# Mutating a minibinder against a thioredoxin family protein

The target is a thioredoxin family protein from Actinomycetes.

Target sequence: MTRQRRQIILLTQADCALCDHAKRVLVRVAADHPLAVEEIGLDTPAGRDLAVRHGVLFAPGVLLDGTPFGYGRLSEKKLRKALTRHAPPRTHE

Starting binder: DNDDTIKNLIATLKNIADKADGAFLRLARSKFEEYLRENGISPDSSKLVKKAFKEIDKLLKEYEKSQ

Folding the sequences together gives this model.
């Protein structure tokens, strides 16, 4: 039992088109990579604490396995590369 | 899309204001300035940019007064 789902925390807020985009990306990526996704609102105490702790300056925020992955527009390419544990990408996106 | 990013910054700052310390707010200001430079946006170019700086600076003043 060493195959684990990668843990995604998605920090979201109301009226956030970029958050809706991120959810669609996560659905597509989850089809190919085992993900456990938890959405936490920035209007909750837990979401606010996570955002400040991890330097998430604006929604949406993404944490991957407890480490800040990024904030703002979620790149599907960047996420897929991180999930395969490649060296830092040499391609843009 | 720059407007969406700046609007999200303002909304996020309002959502997290009670948890943000001075270090976080100074980082936010610095990164917002960097974002503007990278995208060729003048700091005086729009009401939305001015509103973002005003919100950051307001929160910094409130934090400093609470210390």
């Amino acid at each position: 039992m060493t195959r684990q789902r990668r843990q995604i925390i998605l920090l979201t807020q109301a009226d956030c088109a970029l958050c809706d985009h991120a959810k669609r990306v996560l659905v597509r990526v989850a089809a190919d990579h085992p993900l456990a996704v938890e959405e936490i609102g920035l209007d909750t105490p837990a979401g606010r604490d996570l955002a400040v702790r991890h330097g998430v300056l604006f929604a949406p925020g993404v944490l991957l396995d407890g480490t800040p992955f990024g904030y703002g527009r979620l790149s599907e390419k960047k996420l897929r590369k991180a999930l395969t544990r490649h060296a830092p990408p040499r391609t843009h996106e | 899309d720059n407007d969406d990013t700046i609007k999200n910054l303002i909304a996020t700052l309002k959502n997290i204001a009670d948890k943000a310390d001075g270090a976080f707010l100074r980082l936010a200001r610095s990164k917002f300035e960097e974002y503007l430079r990278e995208n060729g946006i003048s700091p005086d170019s729009s009401k939305l940019v001015k509103k973002a700086f005003k919100e950051i600076d307001k929160l910094l003043k409130e934090y400093e007064k609470s210390q």

All structures and outcomes here are computed rather than measured, with each effect drawn from a comparison of predictions.

## Step 1

Problem: The starting binder is the first template. Its Ile16, in helix 1, rests against the target's Arg48 and Val52. True or false: with I16E, the binder is predicted to bind less well than the template.

Solution: True. The model cannot place this variant reliably. Glutamate could in principle pair with arginine, but burying its charge beside Val52 is probably costly. The template stays.

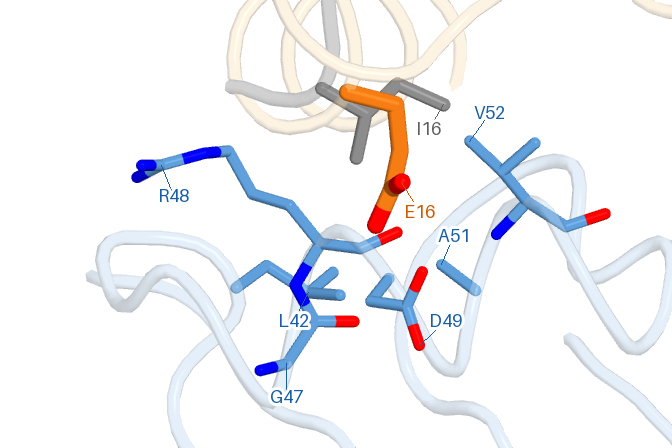
I16E overlaid on the template's pose near target Arg48 and Val52, with the old side chain gray, the new one orange and target residues blue. Only one of the repeated predictions is pictured each time, with dashes for its possible hydrogen bonds; the text goes by what most predictions agree on, which may be fewer bonds.

## Step 2

Problem: In helix 1, Thr12 hydrogen-bonds to the target's Gln13 and Ala59 backbone and touches Leu57 and Phe58, while Asn15 bonds to Gln13 and touches Leu42. Phe24, in helix 2, covers the target's Val52, Gly55 and Leu57. Determine whether T12A+N15Y+F24L retains, exceeds or falls short of the template's predicted binding.

Solution: It falls far short, with no dependable pose. Losing threonine's hydroxyl, enlarging position 15 and removing an aromatic ring could each contribute.

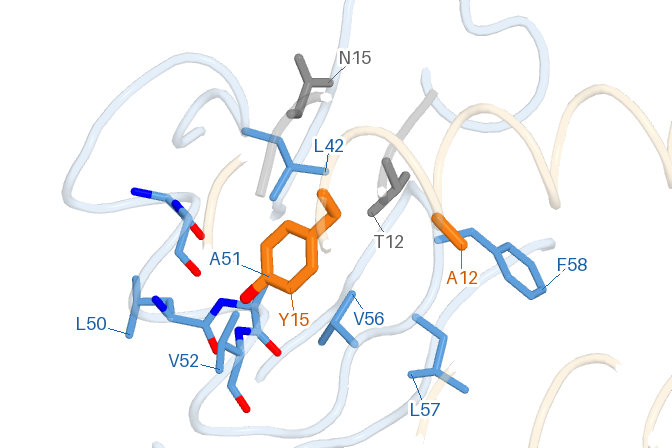
T12A and N15Y overlaid on the template's pose near target Leu42, Leu57 and Phe58.

## Step 3

Problem: The binder's Asn8, in helix 1, hydrogen-bonds to the backbone of target Ala59. Does N8L weaken or strengthen predicted binding?

Solution: It weakens it, and the binder's placement becomes uncertain. Leucine is close to asparagine in size but has no polar group, so it probably leaves the target's backbone without a partner.

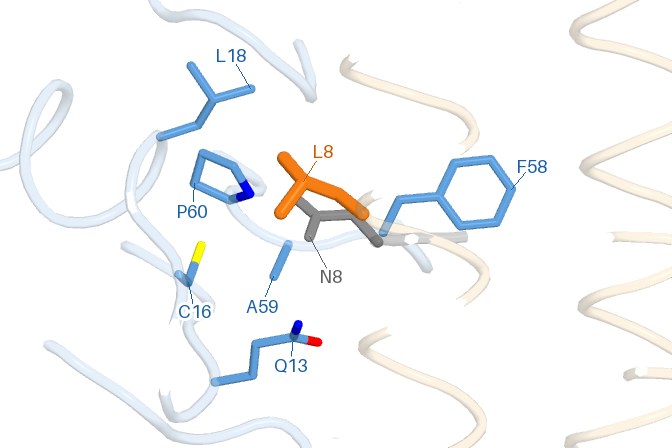
N8L near target Gln13, Phe58 and Ala59.

## Step 4

Problem: The template still has Asn8 bonded to the target's Ala59. Is N8H predicted to help or hurt?

Solution: It hurts, again leaving no reliable pose. Histidine can form hydrogen bonds, but its ring is bulkier and holds its polar atoms differently. The site seems to need asparagine's geometry as well as its polarity.

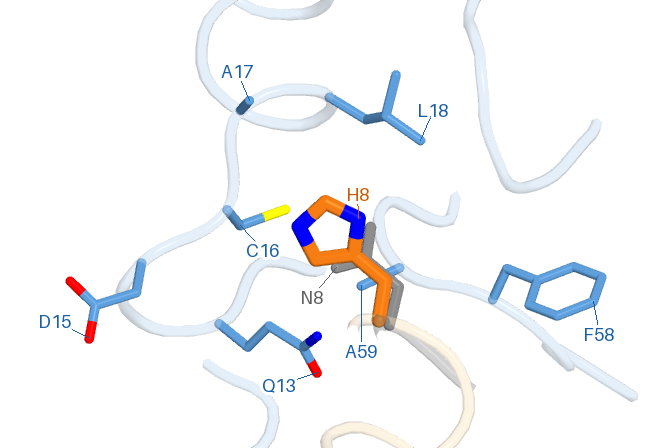
N8H near target Gln13, Cys16 and Ala59.

## Step 5

Problem: Ala28, in binder helix 2, only grazes the target's Leu57. True or false: with A28T, predicted binding drops below the template's.

Solution: False; it improves, and this variant becomes the template. Thr28 still only grazes Leu57. Elsewhere, Thr12 loses contact with target Leu57, and Ile16 with target Val52. The larger side chain may shift how the helices sit, but the contacts do not explain the gain.

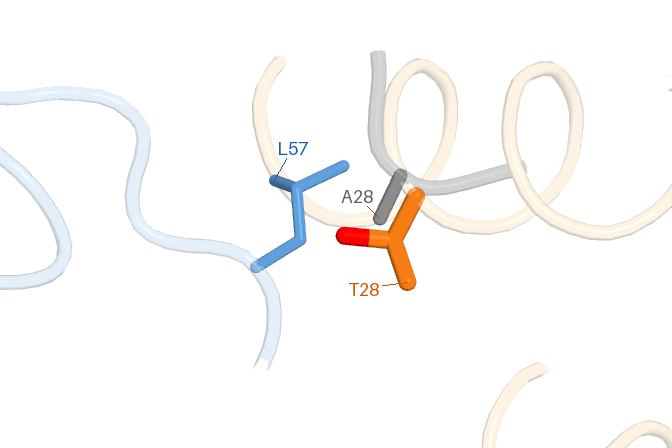
A28T beside target Leu57.

## Step 6

Problem: The binder's Asn8 now bonds to both Gln13 and Ala59 of the target. Asp18, in helix 1, forms a salt bridge with target Arg48, and Lys31, in helix 2, leans on target Leu57. Determine whether N8V+D18T+K31P retains, exceeds or falls short of the template's predicted binding.

Solution: It falls far short, and no trustworthy pose emerges. Valine's side chain cannot hydrogen-bond, threonine lacks the charge for a salt bridge, and proline tends to break helices. Any of these could be responsible.

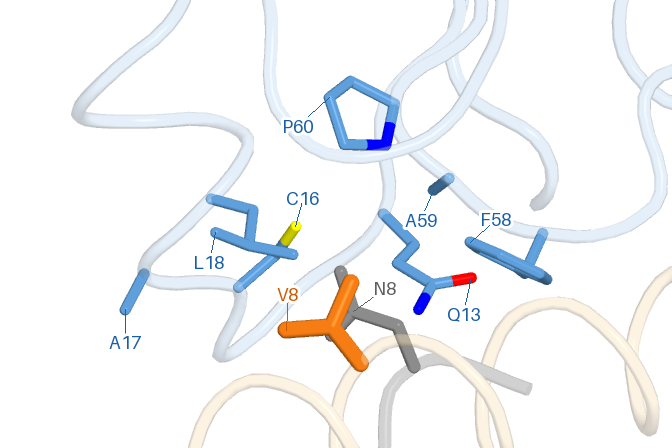
N8V overlaid on the template's pose near target Gln13 and Ala59.

## Step 7

Problem: The template's Ile16 lies against the target's Arg48. Does I16V weaken or strengthen predicted binding?

Solution: It weakens it. Val16 keeps the Arg48 contact, and the binder's Thr12 regains target Leu57, so the contacts give no clear reason. Having one carbon fewer may loosen the fit.

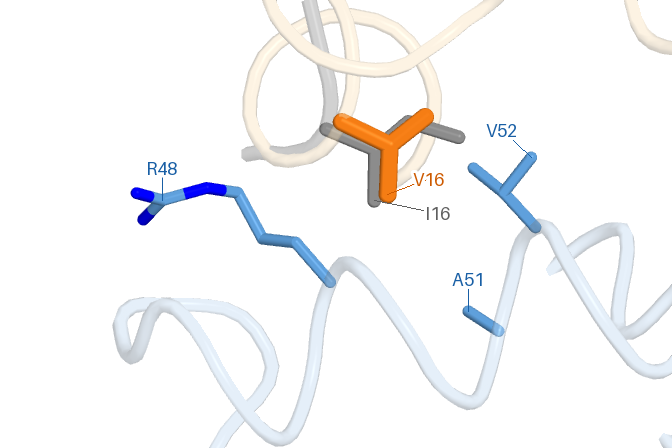
I16V near target Arg48, Ala51 and Val52.

## Step 8

Problem: In the template, Leu9 of helix 1 presses on target Phe58, Ile16 on target Arg48, and Leu27 of helix 2 on target Leu57. Is L9V+I16V+L27K predicted to help or hurt?

Solution: It helps, and all three mutations enter the template. Both valines keep their predecessors' partners, Lys27 only brushes Leu57, and the binder's Asn8 loses a backbone hydrogen bond to target Gln13. These contacts do not account for the improvement. Since I16V alone is unfavorable, the gain depends on L9V, L27K or both, perhaps because they reseat the helices.

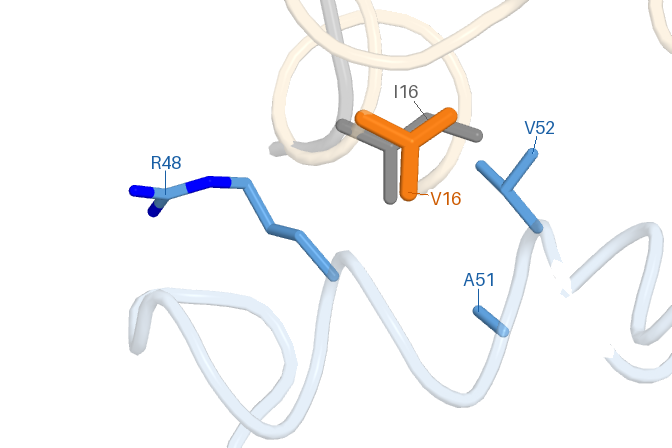
I16V, one of this step's mutations, near target Arg48 and Val52.

## Step 9

Problem: The binder's Val16 contacts target Arg48, Thr28 grazes target Leu57, and Lys61, in helix 3, has no lasting target contact. True or false: with V16I+T28A+K61E, the binder is predicted to bind less well than the template.

Solution: True. Ile16 reaches Val52 as well as Arg48, Ala28 still grazes Leu57, and Glu61 stays clear of the target. An added contact does not guarantee a better design. Undoing the favorable A28T is a plausible cause, though it is not isolated here.

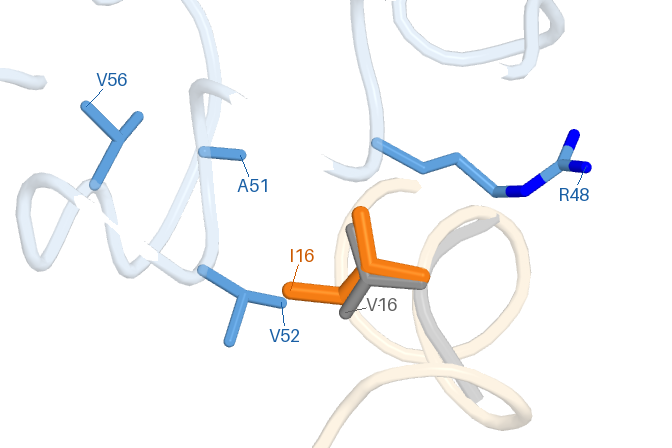
V16I near target Arg48, Val52 and Val56.

## Step 10

Problem: The template's Val16 meets target Arg48, while Lys27 and Thr28 lightly touch target Leu57. Determine whether V16I+K27L+T28A retains, exceeds or falls short of the template's predicted binding.

Solution: It falls short, although Ile16 adds Val52 and Leu27 sits more fully against Leu57, which Ala28 just brushes. Of the adopted mutations, only L9V remains in this variant, so it cannot by itself deliver the template's advantage.

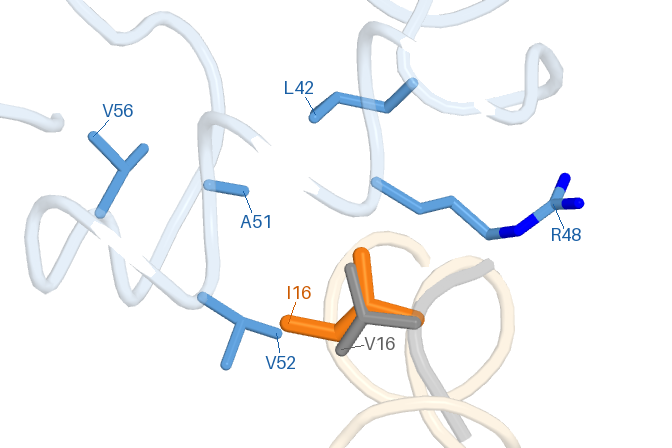
V16I near target Leu42, Arg48 and Val52.

## Step 11

Problem: Ala11, in binder helix 1, skims target Gln13, and Val16 contacts target Arg48. Phe24 covers the target's Val52, Gly55, Val56 and Leu57. Does A11F+V16A+F24E weaken or strengthen predicted binding?

Solution: It weakens it greatly, with no dependable pose. Putting a charge on the nonpolar patch under Phe24 is a likely cause, though added bulk at 11 and lost bulk at 16 may also matter.

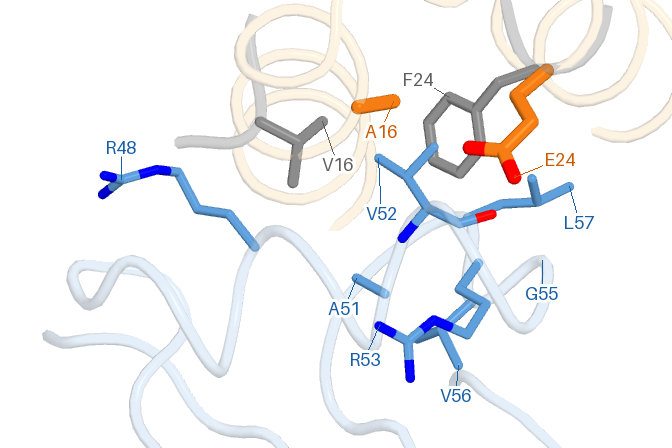
F24E and V16A overlaid on the template's pose near target Arg48, Val52 and Leu57.

## Step 12

Problem: In binder helix 2, Lys31 leans on target Leu57, while Ala23 and Glu38 make no consistent target contact. Is A23D+K31V+E38D predicted to help or hurt?

Solution: It helps, and this variant becomes the template. Val31 keeps Leu57 and adds Tyr71, on a target strand, while neither aspartate engages the target. A compact nonpolar side chain plausibly suits this leucine and tyrosine surface better than lysine does, but the three mutations are only tested together.

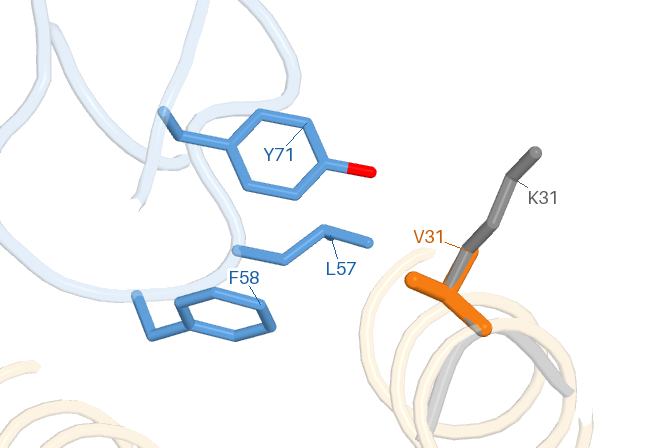
K31V near target Leu57, Phe58 and Tyr71.

## Step 13

Problem: Asp1, at the binder's tip, grazes target Leu18 and Arg73. Val9 touches target Phe58, and Phe24 covers its nonpolar patch. True or false: with D1I+V9I+F24D, predicted binding is weaker than the template's.

Solution: True, by a wide margin, and the pose is unresolved. Short, charged aspartate is a poor substitute for a phenyl ring, making F24D the likeliest of the three causes.

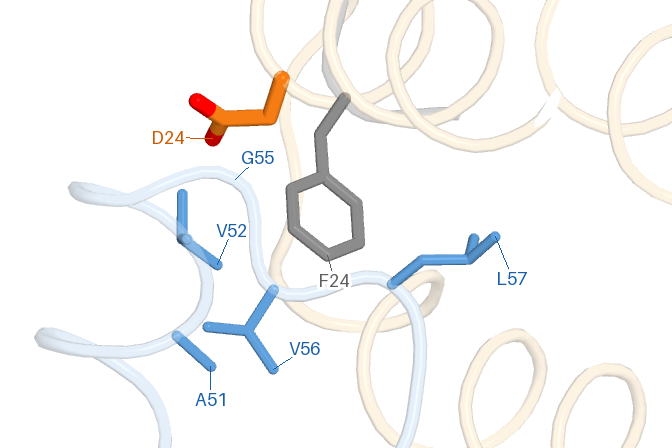
F24D near target Val52, Gly55 and Leu57.

## Step 14

Problem: The binder's Val16 contacts target Arg48, Lys19 of helix 1 skims target Arg48 and Val52, and Phe24 lies over target Val52 and Gly55 through Leu57. Determine whether V16F+K19R+F24Y retains, exceeds or falls short of the template's predicted binding.

Solution: It falls far short, without a reliable pose. Phenylalanine may crowd position 16, arginine keeps a positive charge near Arg48, and tyrosine's hydroxyl may lack room or a partner. Their effects cannot be separated.

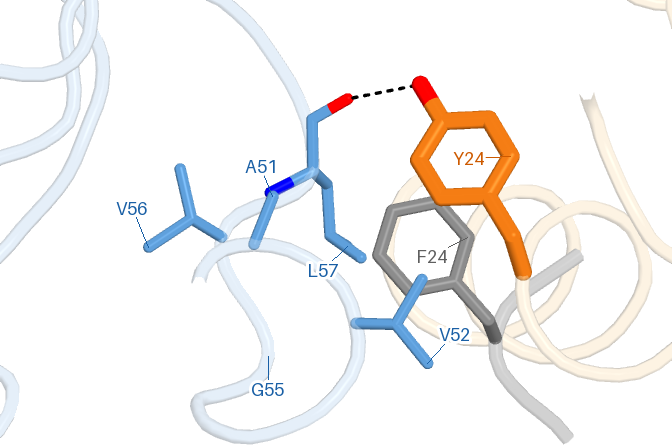
F24Y near target Val52, Gly55 and Val56.

## Step 15

Problem: Early in binder helix 1, Asp4 touches target Leu18 and Thr5 touches target Phe58. Phe24 covers the same nonpolar patch. Does D4N+T5L+F24L weaken or strengthen predicted binding?

Solution: It weakens it sharply, leaving the placement uncertain. F24L also appears in step 2, which suggests that leucine cannot replace the broad, flat ring, although other mutations accompany it both times.

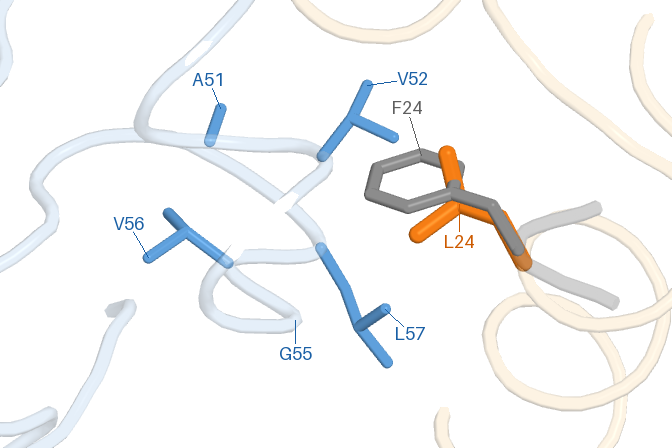
F24L near target Val52, Val56 and Leu57.

## Step 16

Problem: The binder's Asn8 bonds to target Gln13 and Ala59, Asp18 pairs with target Arg48, and Phe24 lies over target Val52 and Gly55 through Leu57. Is N8V+D18E+F24Q predicted to help or hurt?

Solution: It hurts badly, and no credible pose results. Glutamate preserves the charge at 18, so the likelier causes are the lost side-chain hydrogen bonding at 8 and the polar amide on a nonpolar patch at 24.

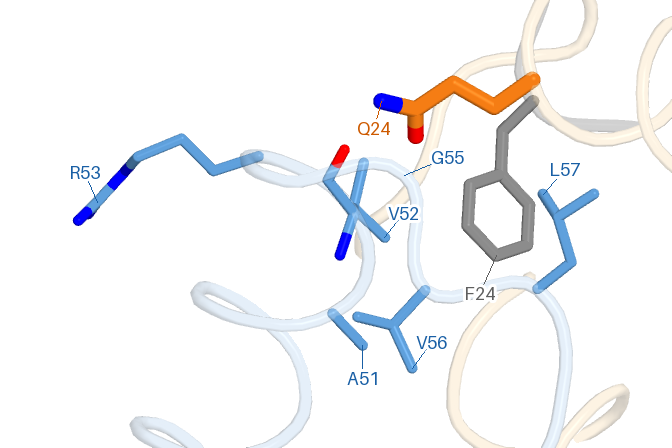
F24Q overlaid on the template's pose near target Val52, Gly55 and Leu57.

## Step 17

Problem: The binder's Val9 and Thr12 both touch target Phe58, and Thr12 also bonds to target Gln13 and Ala59. Val16 contacts target Arg48. True or false: with V9I+T12V+V16F, the binder is predicted to bind less well than the template.

Solution: True, far less well, with no settled pose even though Phe24 is intact. Valine mimics threonine's shape but lacks its hydroxyl, and the larger residues at 9 and 16 may add crowding.

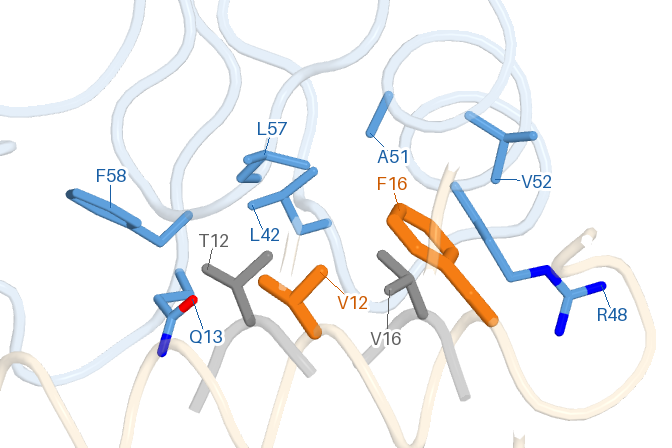
T12V and V16F near target Gln13, Arg48 and Phe58.

## What this target wants from a binder

The best design comes from step 12 and carries L9V+I16V+A23D+L27K+A28T+K31V+E38D. Its predicted binding is far better than the starting binder's, and its interface is modelled with confidence.

Final binder: DNDDTIKNVIATLKNVADKADGDFLRKTRSVFEEYLRDNGISPDSSKLVKKAFKEIDKLLKEYEKSQ

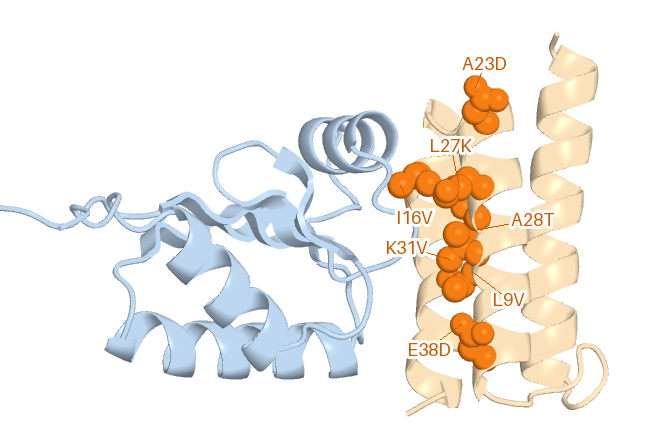
The final complex, with the target pale blue, the binder pale orange and side chains that differ from the start as orange spheres.

On binder helix 1, the predictions favor small polar side chains, Asn8 and Thr12, that hydrogen-bond to the target's Gln13 and Ala59 backbone. Thr5, Val9 and Thr12 gather around target Phe58, while Asp4 and Asn15 touch target Leu18 and Leu42. Target Arg48 is met by an acid, Asp18, and a branched nonpolar residue at 16, where the choice of valine or isoleucine appears to depend on the other mutations.

On helix 2, they favor Phe24 over the target's Val52 and Gly55 through Leu57. Every variant replacing it fares far worse, though none changes it alone. Lys27 and Val31 also contact target Leu57, with Val31 reaching Tyr71. Threonine is preferred to alanine at 28, for reasons the contacts leave open.

The predictions argue against replacing Asn8 or putting glutamate at 16. With less certainty, they also discourage losing the hydroxyl at 12, placing a ring at 16, or giving up phenylalanine at 24.